# Nanobody mutations against an Hsp20/alpha crystallin family protein

The target was an Hsp20/alpha crystallin family protein from Rhodobacterales, and the sequence used may represent a single domain.

Target sequence: MKDEAELCRDWVEIHEESGGDVMVFRPSSDILPPSRRVRRRLELASSGAATGKAAGPNDAPVAESAGSWSREGRTLHVALPGWSGDYDISELTDDRLVLKKR

The binder was a 123-residue nanobody (VHH).

Starting sequence: QVQLQESGGGLVQAGGSLRLSCAASGRTSSLIMEGWFRQAPGKEREFVTAIFVSGGYTNYADSVKGRFTISRDNAKNTAYLQMNSLKPEDTAVYYCAGIIYIDRSTGDAKMYWGQGTQVTVSS

This is the structural model for those sequences.
Amino acid sequence: MKDEAELCRDWVEIHEESGGDVMVFRPSSDILPPSRRVRRRLELASSGAATGKAAGPNDAPVAESAGSWSREGRTLHVALPGWSGDYDISELTDDRLVLKKR
Amino acid sequence: QVQLQESGGGLVQAGGSLRLSCAASGRTSSLIMEGWFRQAPGKEREFVTAIFVSGGYTNYADSVKGRFTISRDNAKNTAYLQMNSLKPEDTAVYYCAGIIYIDRSTGDAKMYWGQGTQVTVSS
Repeated sequence: MKDEAELCRDWVEIHEESGGDVMVFRPSSDILPPSRRVRRRLELASSGAATGKAAGPNDAPVAESAGSWSREGRTLHVALPGWSGDYDISELTDDRLVLKKR
Repeated sequence: QVQLQESGGGLVQAGGSLRLSCAASGRTSSLIMEGWFRQAPGKEREFVTAIFVSGGYTNYADSVKGRFTISRDNAKNTAYLQMNSLKPEDTAVYYCAGIIYIDRSTGDAKMYWGQGTQVTVSS
């Protein structure tokens, strides 16, 4: 699906724009604002595989996790440590993804 | 704590079939997903398939789509992987995986792995 191709990307969380149940992401290919620590990433593959990457404590390597995702309309179902839940896709464009945790 | 018990691996000729099972036991009430990953010698562990406990949504790696089918018996807390039209490149250790909520409000969850079962497909 055309919408599926836009969703199947390596997404980088923009914590400065996130808050409460709302999470804002930009593609990893974008030039991103500086951050003192590694930003969280959510990679959604067309196979339904999901990969999460988060900053490790202090100077530790980025923690990686594996799981799966599925989409039903504007609902995103994620089973992935640190990211698990059902989300509403509030925005999806070629440079922006906004999820709201249900 | 959850335990995952895999079974059903073995040696089969190309074009043959195998059925893997993954029985979940312990604190399974918050199980979100079961699935399989596989690891061939010298390669990274890779996603094969998953099924969501709620809704029954299924996903498949492109390399197995149309040949493999995942299903779940909720009464037995057991996932099944039917593998048809097996190819030598399907040879790997297959690991059952399960993801269980620790805290639903935060999305905190933990992944549990089975011990792995060898699948060998000969030419």

The target site comprised strand residues Gly48, Ala49, Ala66 to Ser70, Glu72, His77 to Ala79, Gly85 and Lys101, with loop residues Ser47, Leu80 to Gly82 and Ser84. Numbering is sequential along each chain and follows no antibody scheme. All structures and binding outcomes here were computed, not measured.

Each candidate was built on the baseline, the best design up to that point, and compared with it. Mutated residues always belong to the binder, and the partners they contact belong to the target.

## 1. Ala109 to Ser, Lys110 to Glu, Met111 to Leu

In CDR3, Ala109 grazed the target's Pro81, Gly82 and Ser84, Lys110 made no steady contact, and Met111 rested against Ala66. The predicted affinity of this candidate came out ahead of the starting design, and it became the baseline.

Ser109 hydrogen-bonded to Ser84, Glu110 brushed Pro81, and Leu111 contacted both Ala66 and Pro81. The binder's Thr106 also gained a backbone hydrogen bond to the target's Lys101. A hydroxyl beside a serine and a branched hydrocarbon beside a proline were both plausible contributors, though neither was isolated.

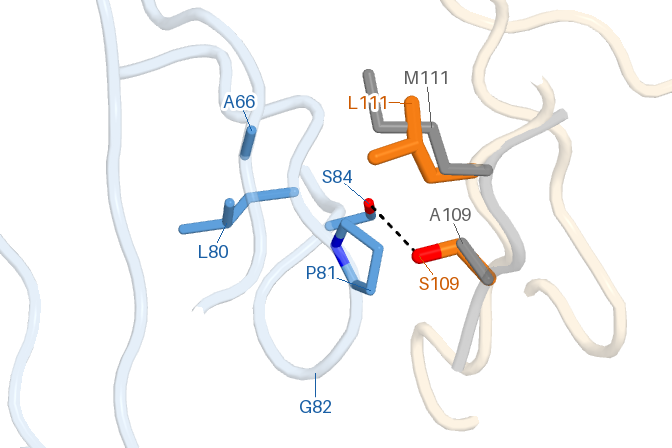
Ala109 to Ser and Met111 to Leu near the target's Ala66, Pro81 and Ser84, with old side chains gray, new ones orange and target residues blue. The close-ups each come from a single predicted structure, whose polar contacts are dashed; the text counts only contacts that most of the models share.

## 2. Tyr57 to Gly, Asn59 to Tyr, Thr106 to Lys

In CDR2, Tyr57 lay against Ser70, Glu72 and His77 and hydrogen-bonded to Glu72. Asn59 touched Gly48 and hydrogen-bonded to Ser68 and the Trp69 backbone, while Thr106 bonded through its backbone to Lys101. The mutations likely disfavored complex formation by a wide margin.

No reliable binding mode emerged. Glycine removed a contacting side chain, and tyrosine probably could not reproduce the short-range bonds of the Asn59 amide.

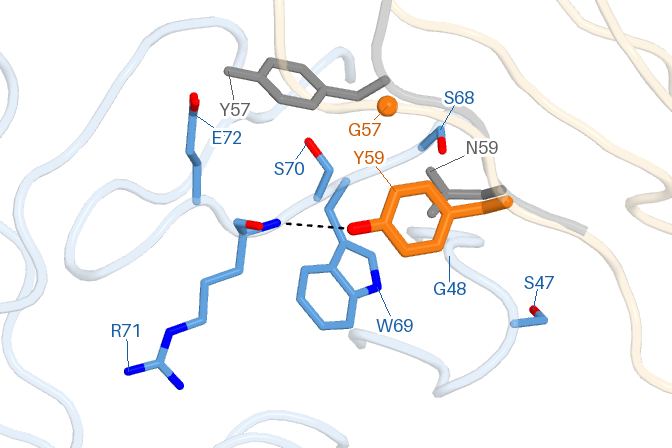
Asn59 to Tyr and Tyr57 to Gly beside the target's Gly48, Ser68, Trp69, Ser70 and Glu72.

## 3. Phe52 to Asn, Ser109 to Arg, Glu110 to Trp

Phe52 in CDR2 covered Ser68 to Ser70 and His77 to Ala79, Ser109 bonded to Ser84, and Glu110 skimmed Pro81. Following these mutations, the modelled complex was far less stable.

The binder's placement was uncertain. Losing the broad aromatic contact, or crowding the target loop with arginine and tryptophan, could each have been responsible.

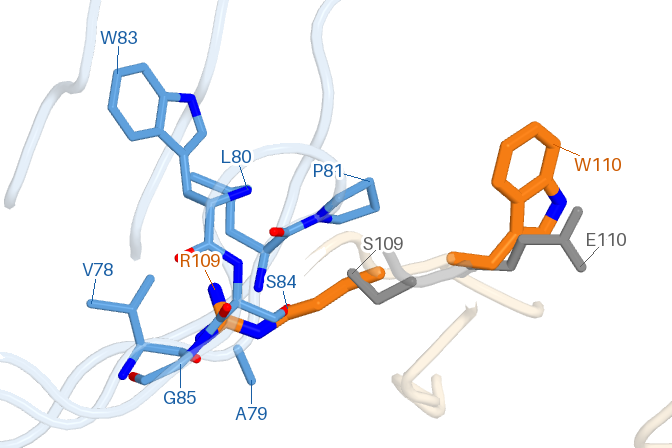
Ser109 to Arg and Glu110 to Trp, overlaid on the baseline pose, near the target's Pro81, Trp83 and Ser84.

## 4. Phe52 to Tyr, Asn59 to Asp, Ile99 to Pro

Phe52 spanned the Ser68 and His77 strands, Asn59 bonded to Ser68 and Trp69, and Ile99 in CDR3 sat against Ala79. Predicted affinity fell far behind the baseline.

The candidate had no dependable pose. Aspartate lacks the amide hydrogen-bond donor of asparagine, proline could have distorted the base of CDR3, and tyrosine added a hydroxyl to a closely packed ring.

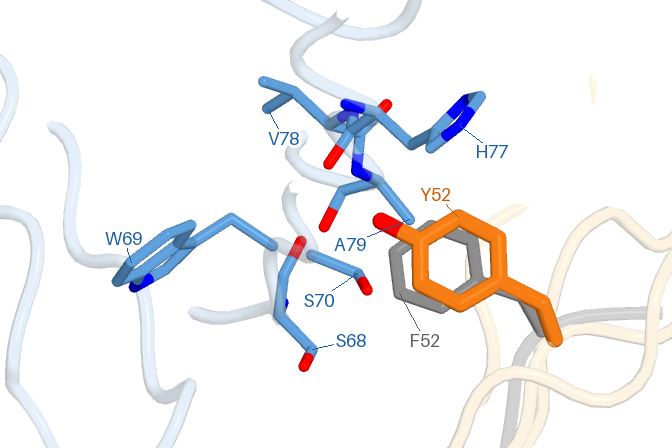
Phe52 to Tyr, overlaid on the baseline pose, with the target's Ser68 to Ser70 and His77 to Ala79.

## 5. Phe52 to Tyr, Tyr57 to His, Leu111 to Lys

Phe52 and Tyr57 both contacted Ser70 and His77, and Leu111 lay against Ala66 and Pro81. This combination was predicted to disfavor complex formation strongly.

No trustworthy complex was obtained. Lysine put a charge where nonpolar surfaces had met, a plausible cost that could not be separated from the CDR2 mutations.

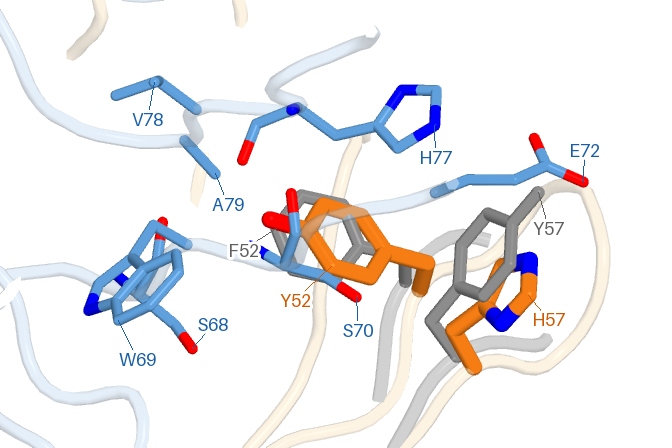
Phe52 to Tyr and Tyr57 to His, overlaid on the baseline pose, near the target's Ser70, Glu72, His77 and Ala79.

## 6. Phe52 to Tyr, Gly107 to Asn, Leu111 to Phe

Phe52 bridged two target strands, Gly107 lightly touched Ser84 and Lys101, and Leu111 met Ala66 and Pro81. With these mutations, the computed complex was much less stable.

The pose was again unresolved. Tyr52 had now accompanied this result with three different sets of mutations, suggesting that its hydroxyl was poorly accommodated, although it was never tested alone.

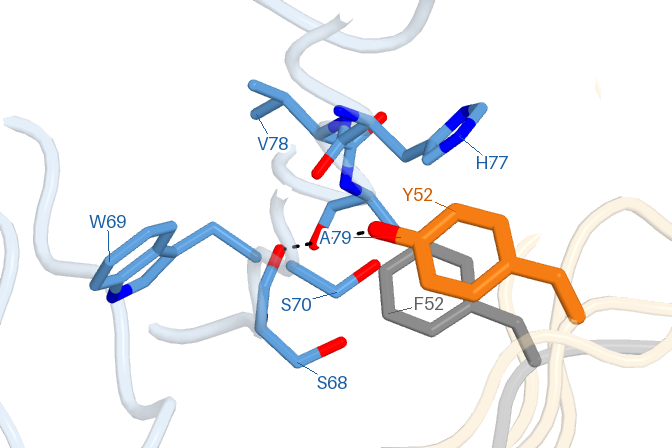
Phe52 to Tyr beside the target's Ser68, Trp69, Ser70, His77, Val78 and Ala79.

## 7. Ser105 to Ile, Gly107 to Gln, Ser109 to Asp

Ser105 grazed Lys101, Gly107 grazed Ser84 and Lys101, and Ser109 bonded to Ser84. Predicted affinity came out about even with the baseline, which was retained.

Ile105 made no steady contact, while Gln107 hydrogen-bonded to Lys101. Asp109 lay against Pro81 and Ser84 and bonded to Ser84 and the backbones of Gly82 and Ser84. However, the binder's Ile32 lost Ala79, and Thr106 lost its bond to Lys101. These losses, or the cost of stripping water from polar groups, may have offset the new bonds.

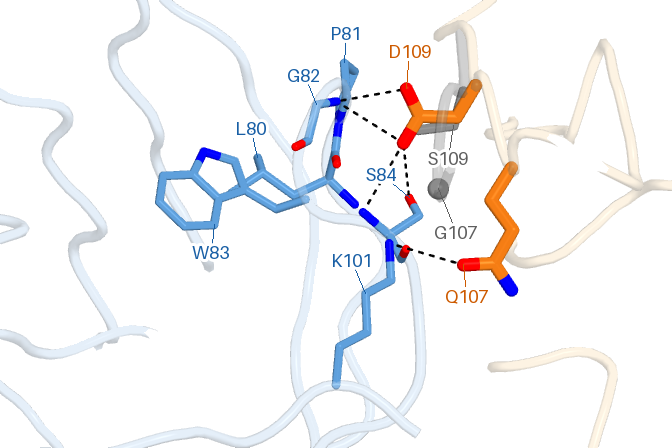
Ser109 to Asp and Gly107 to Gln near the target's Pro81, Gly82, Ser84 and Lys101.

## 8. Glu34 to Met, Gly55 to Ser, Tyr57 to Ile

Glu34 in CDR1 and Gly55 in CDR2 had no steady target contact. Tyr57 touched Ser70, Glu72 and His77 and bonded to Glu72. The mutations likely favored complex formation, and the candidate became the baseline.

Met34 and Ser55 also made no steady contact. Ile57 kept Ser70 and Glu72 but gave up His77 and the hydrogen bond. Elsewhere in the binder, Met33 gained Gly67 and Phe52 lost Val78. The contacts did not readily explain the gain, which may have involved a subtle change in loop shape.

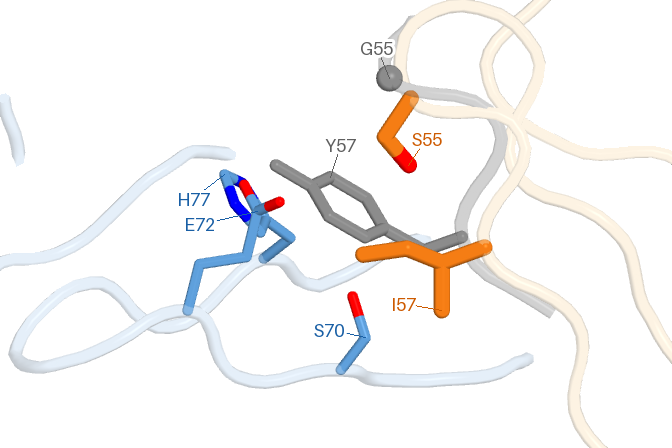
Tyr57 to Ile and Gly55 to Ser with the target's Ser70, Glu72 and His77.

## 9. Ile57 to Val, Ile99 to Leu, Tyr101 to Arg

Ile57 contacted Ser70 and Glu72, Ile99 contacted Ala79, and the binder's Tyr101 rested on Ser84. Following the mutations, the modelled complex was less stable.

Val57 only brushed Ser70, and Arg101 made no steady contact. Leu99 reached Ala79, Leu80 and Pro81, but the binder's Leu111 lost Pro81. The wider reach of Leu99 apparently did not compensate for reduced packing elsewhere.

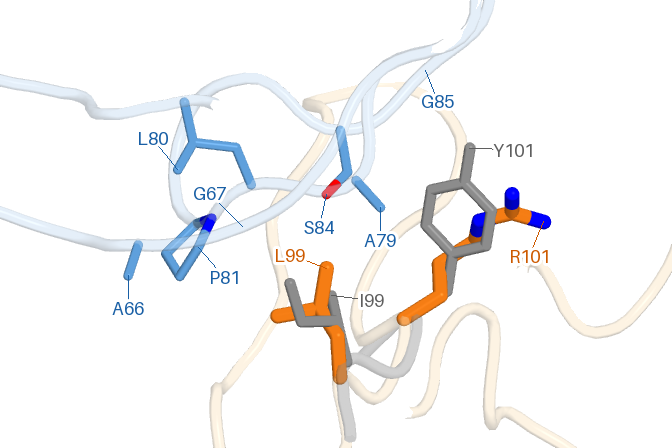
Ile99 to Leu and Tyr101 to Arg near the target's Ala79, Leu80, Pro81 and Ser84.

## 10. Thr106 to Gln, Gly107 to Asp, Ser109 to Asn

Thr106 bonded through its backbone to Lys101, Gly107 skimmed Ser84 and Lys101, and Ser109 bonded to Ser84. The candidate's predicted affinity trailed the baseline by a large margin.

Gln106 had no steady contact, while Asp107 formed a salt bridge with Lys101. Asn109 touched Leu80 and bonded to the Leu80 and Trp83 backbones instead of Ser84, and the binder's Met33 lost Gly67. This rearrangement may have cost more than the salt bridge returned, but the contacts did not account for so large a drop.

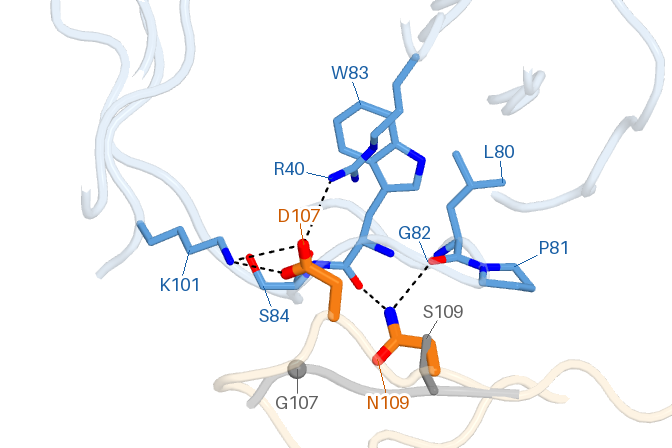
Ser109 to Asn and Gly107 to Asp near the target's Leu80, Trp83, Ser84 and Lys101.

## 11. Ile32 to Phe, Ala50 to Leu, Tyr101 to Asn

Ile32 in CDR1 lay against Ala79, Ala50 in CDR2 grazed Ser68, and the binder's Tyr101 contacted Ser84. The mutations were expected to work heavily against complex formation.

The binder could not be placed reliably. Larger side chains at 32 and 50 may have crowded the target strands, while Asn101 removed an aromatic surface.

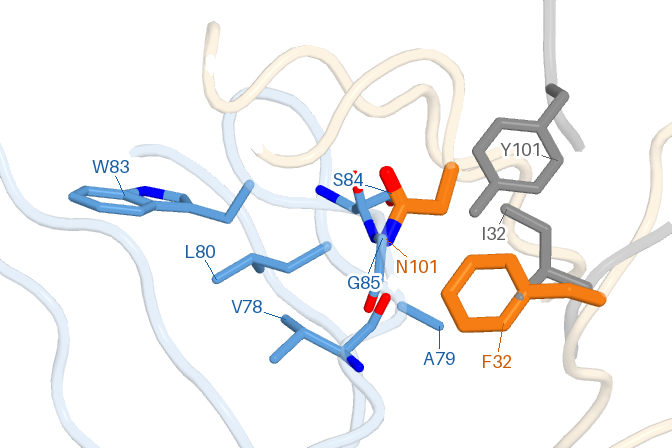
Ile32 to Phe and Tyr101 to Asn, overlaid on the baseline pose, near the target's Ala79, Ser84 and Gly85.

## 12. Ile99 to Leu, Thr106 to Ser, Leu111 to Phe

Ile99 touched Ala79, the Thr106 backbone bonded to Lys101, and Leu111 touched Ala66 and Pro81. After these mutations, the computed complex was far less stable.

No credible pose resulted. Leu99 had allowed a defined pose in candidate 9, and Ser106 was a conservative change. Suspicion therefore fell on the bulk of Phe111, also present in candidate 6.

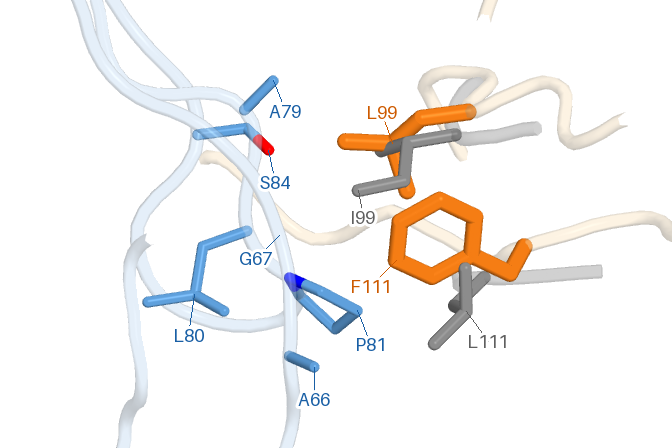
Ile99 to Leu and Leu111 to Phe beside the target's Ala66, Ala79 and Pro81.

## 13. Phe52 to Val, Ile99 to Val, Glu110 to Asp

Phe52 covered Ser68 to Ser70, His77 and Ala79, Ile99 also met Ala79, and Glu110 brushed Pro81. Predicted affinity came out far below the baseline.

The binding mode was undetermined. Both valines shortened side chains that converged on Ala79, probably leaving that surface poorly covered.

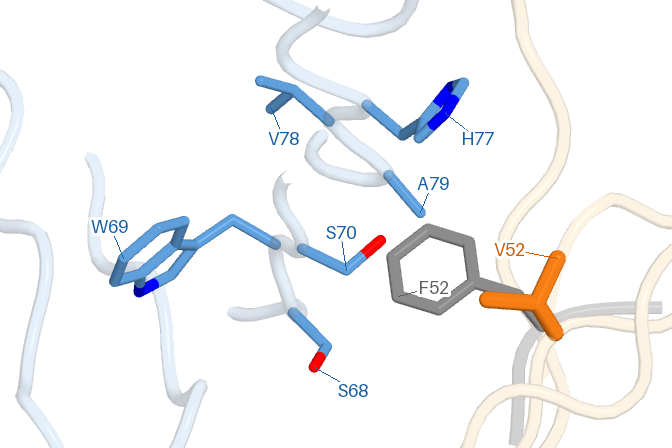
Phe52 to Val, overlaid on the baseline pose, with the target's Ser68 to Ser70 and His77 to Ala79.

## 14. Ile57 to Tyr, Tyr101 to Phe, Leu111 to Ile

Ile57 contacted Ser70 and Glu72, the binder's Tyr101 contacted Ser84, and Leu111 contacted Ala66 and Pro81. The mutations likely disfavored complex formation.

Phe101 and Ile111 kept the same partners. The restored Tyr57 touched only Ser70 and did not recover its original bond to Glu72. This was consistent with a preference for isoleucine at 57, although the other mutations could have contributed.

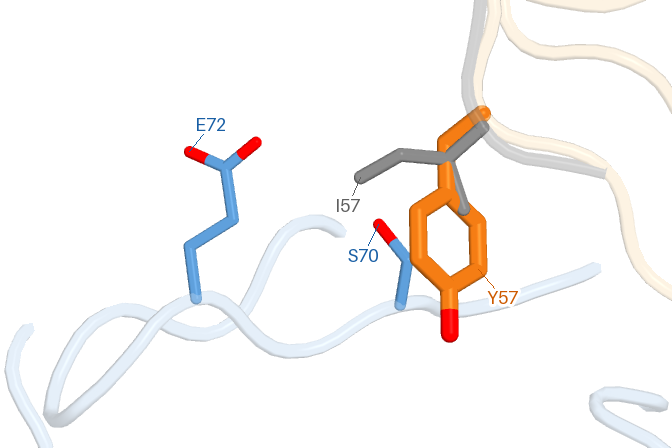
Ile57 to Tyr beside the target's Ser70 and Glu72.

## 15. Met33 to His, Arg104 to Tyr, Glu110 to Lys

Met33 in CDR1 lay across Gly67, Ser68 and Ala79, Arg104 had no steady contact in the baseline, and Glu110 skimmed Pro81. With the mutations in place, the modelled complex was much less stable.

No reliable pose was found. Lys110 had been compatible with the starting pose, so the likeliest cause was histidine, whose rigid, polar ring may not conform to these small target residues as methionine did.

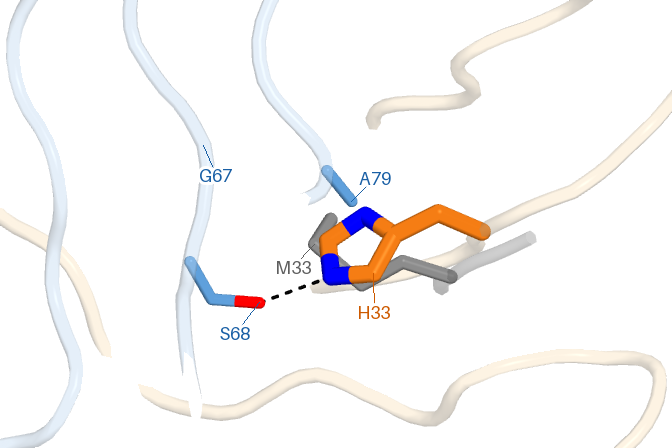
Met33 to His near the target's Gly67, Ser68 and Ala79.

## 16. Asn59 to Ala, Tyr101 to Gly, Leu111 to Phe

Asn59 bonded to Ser68 and the Trp69 backbone, the binder's Tyr101 rested on Ser84, and Leu111 met Ala66 and Pro81. Predicted affinity lagged far behind the baseline.

The complex could not be modelled with confidence. Alanine removed the bonding amide, glycine removed the ring, and Phe111 may again have been too large.

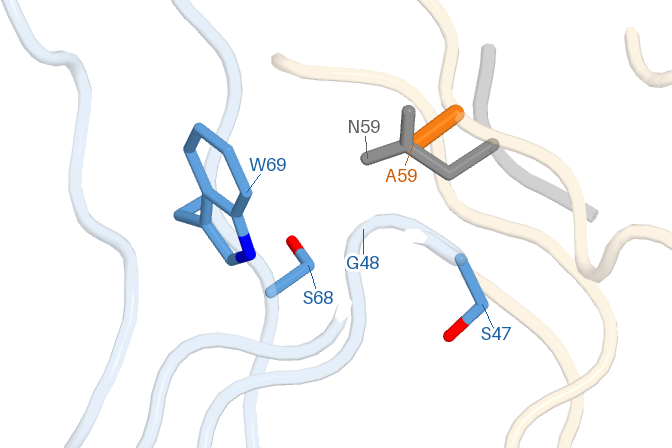
Asn59 to Ala beside the target's Ser47, Gly48, Ser68 and Trp69.

## 17. Ile57 to Asn, Asn59 to Tyr, Glu110 to Leu

Ile57 lay against Ser70 and Glu72, Asn59 touched Gly48 and bonded to Ser68 and Trp69, and Glu110 grazed Pro81. The mutations were predicted to disfavor complex formation severely.

The pose was uncertain, as in every candidate that replaced Asn59. Loss of its amide was the probable common factor.

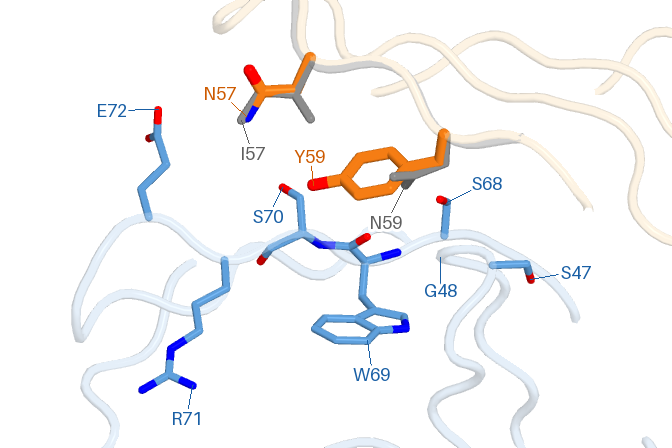
Asn59 to Tyr and Ile57 to Asn, overlaid on the baseline pose, near the target's Gly48, Ser68, Trp69, Ser70 and Glu72.

## Final design and target preferences

Candidate 8 was the best design overall. It carried Glu34 to Met, Gly55 to Ser, Tyr57 to Ile, Ala109 to Ser, Lys110 to Glu and Met111 to Leu. Its predicted binding was far better than that of the starting design, with a confidently modelled interface.

Final sequence: QVQLQESGGGLVQAGGSLRLSCAASGRTSSLIMMGWFRQAPGKEREFVTAIFVSSGITNYADSVKGRFTISRDNAKNTAYLQMNSLKPEDTAVYYCAGIIYIDRSTGDSELYWGQGTQVTVSS

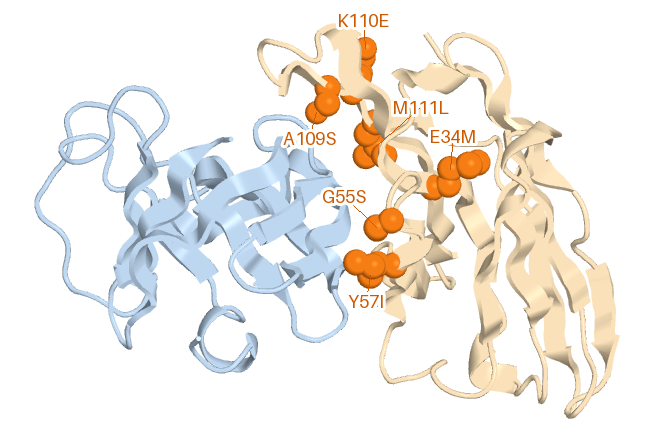
The whole final complex, with the target pale blue, the binder pale orange and side chains that differ from the start as orange spheres.

Because mutations always came in groups, preferences at single positions remain inferences. The predictions favored nonpolar binder side chains over the target's small strand residues: Phe52 across the Ser68 and His77 strands, flexible Met33 over Gly67, Ser68 and Ala79, and Ile32 and Ile99 at Ala79. Framework residues Phe37 and Phe47, never varied, covered Ala66 and Ser47 to Ala49, respectively. Medium-sized aliphatic residues suited the flanks, with Ile57 at Ser70 and Glu72, and Leu111 at Ala66 and Pro81.

The favored polar contacts were the Asn59 amide with Ser68 and the Trp69 backbone, the small Ser109 hydroxyl with Ser84, and the Thr106 backbone with the target's Lys101. The binder's position 101 appeared to prefer tyrosine against Ser84.

The predictions argued against replacing Phe52, even with tyrosine, or Asn59. They also disfavored candidates with an aromatic or charged residue at 111, histidine at 33, or added bulk at 32 and 50. Extra hydrogen bonds or a salt bridge from CDR3 brought no predicted gain when existing contacts were lost alongside them.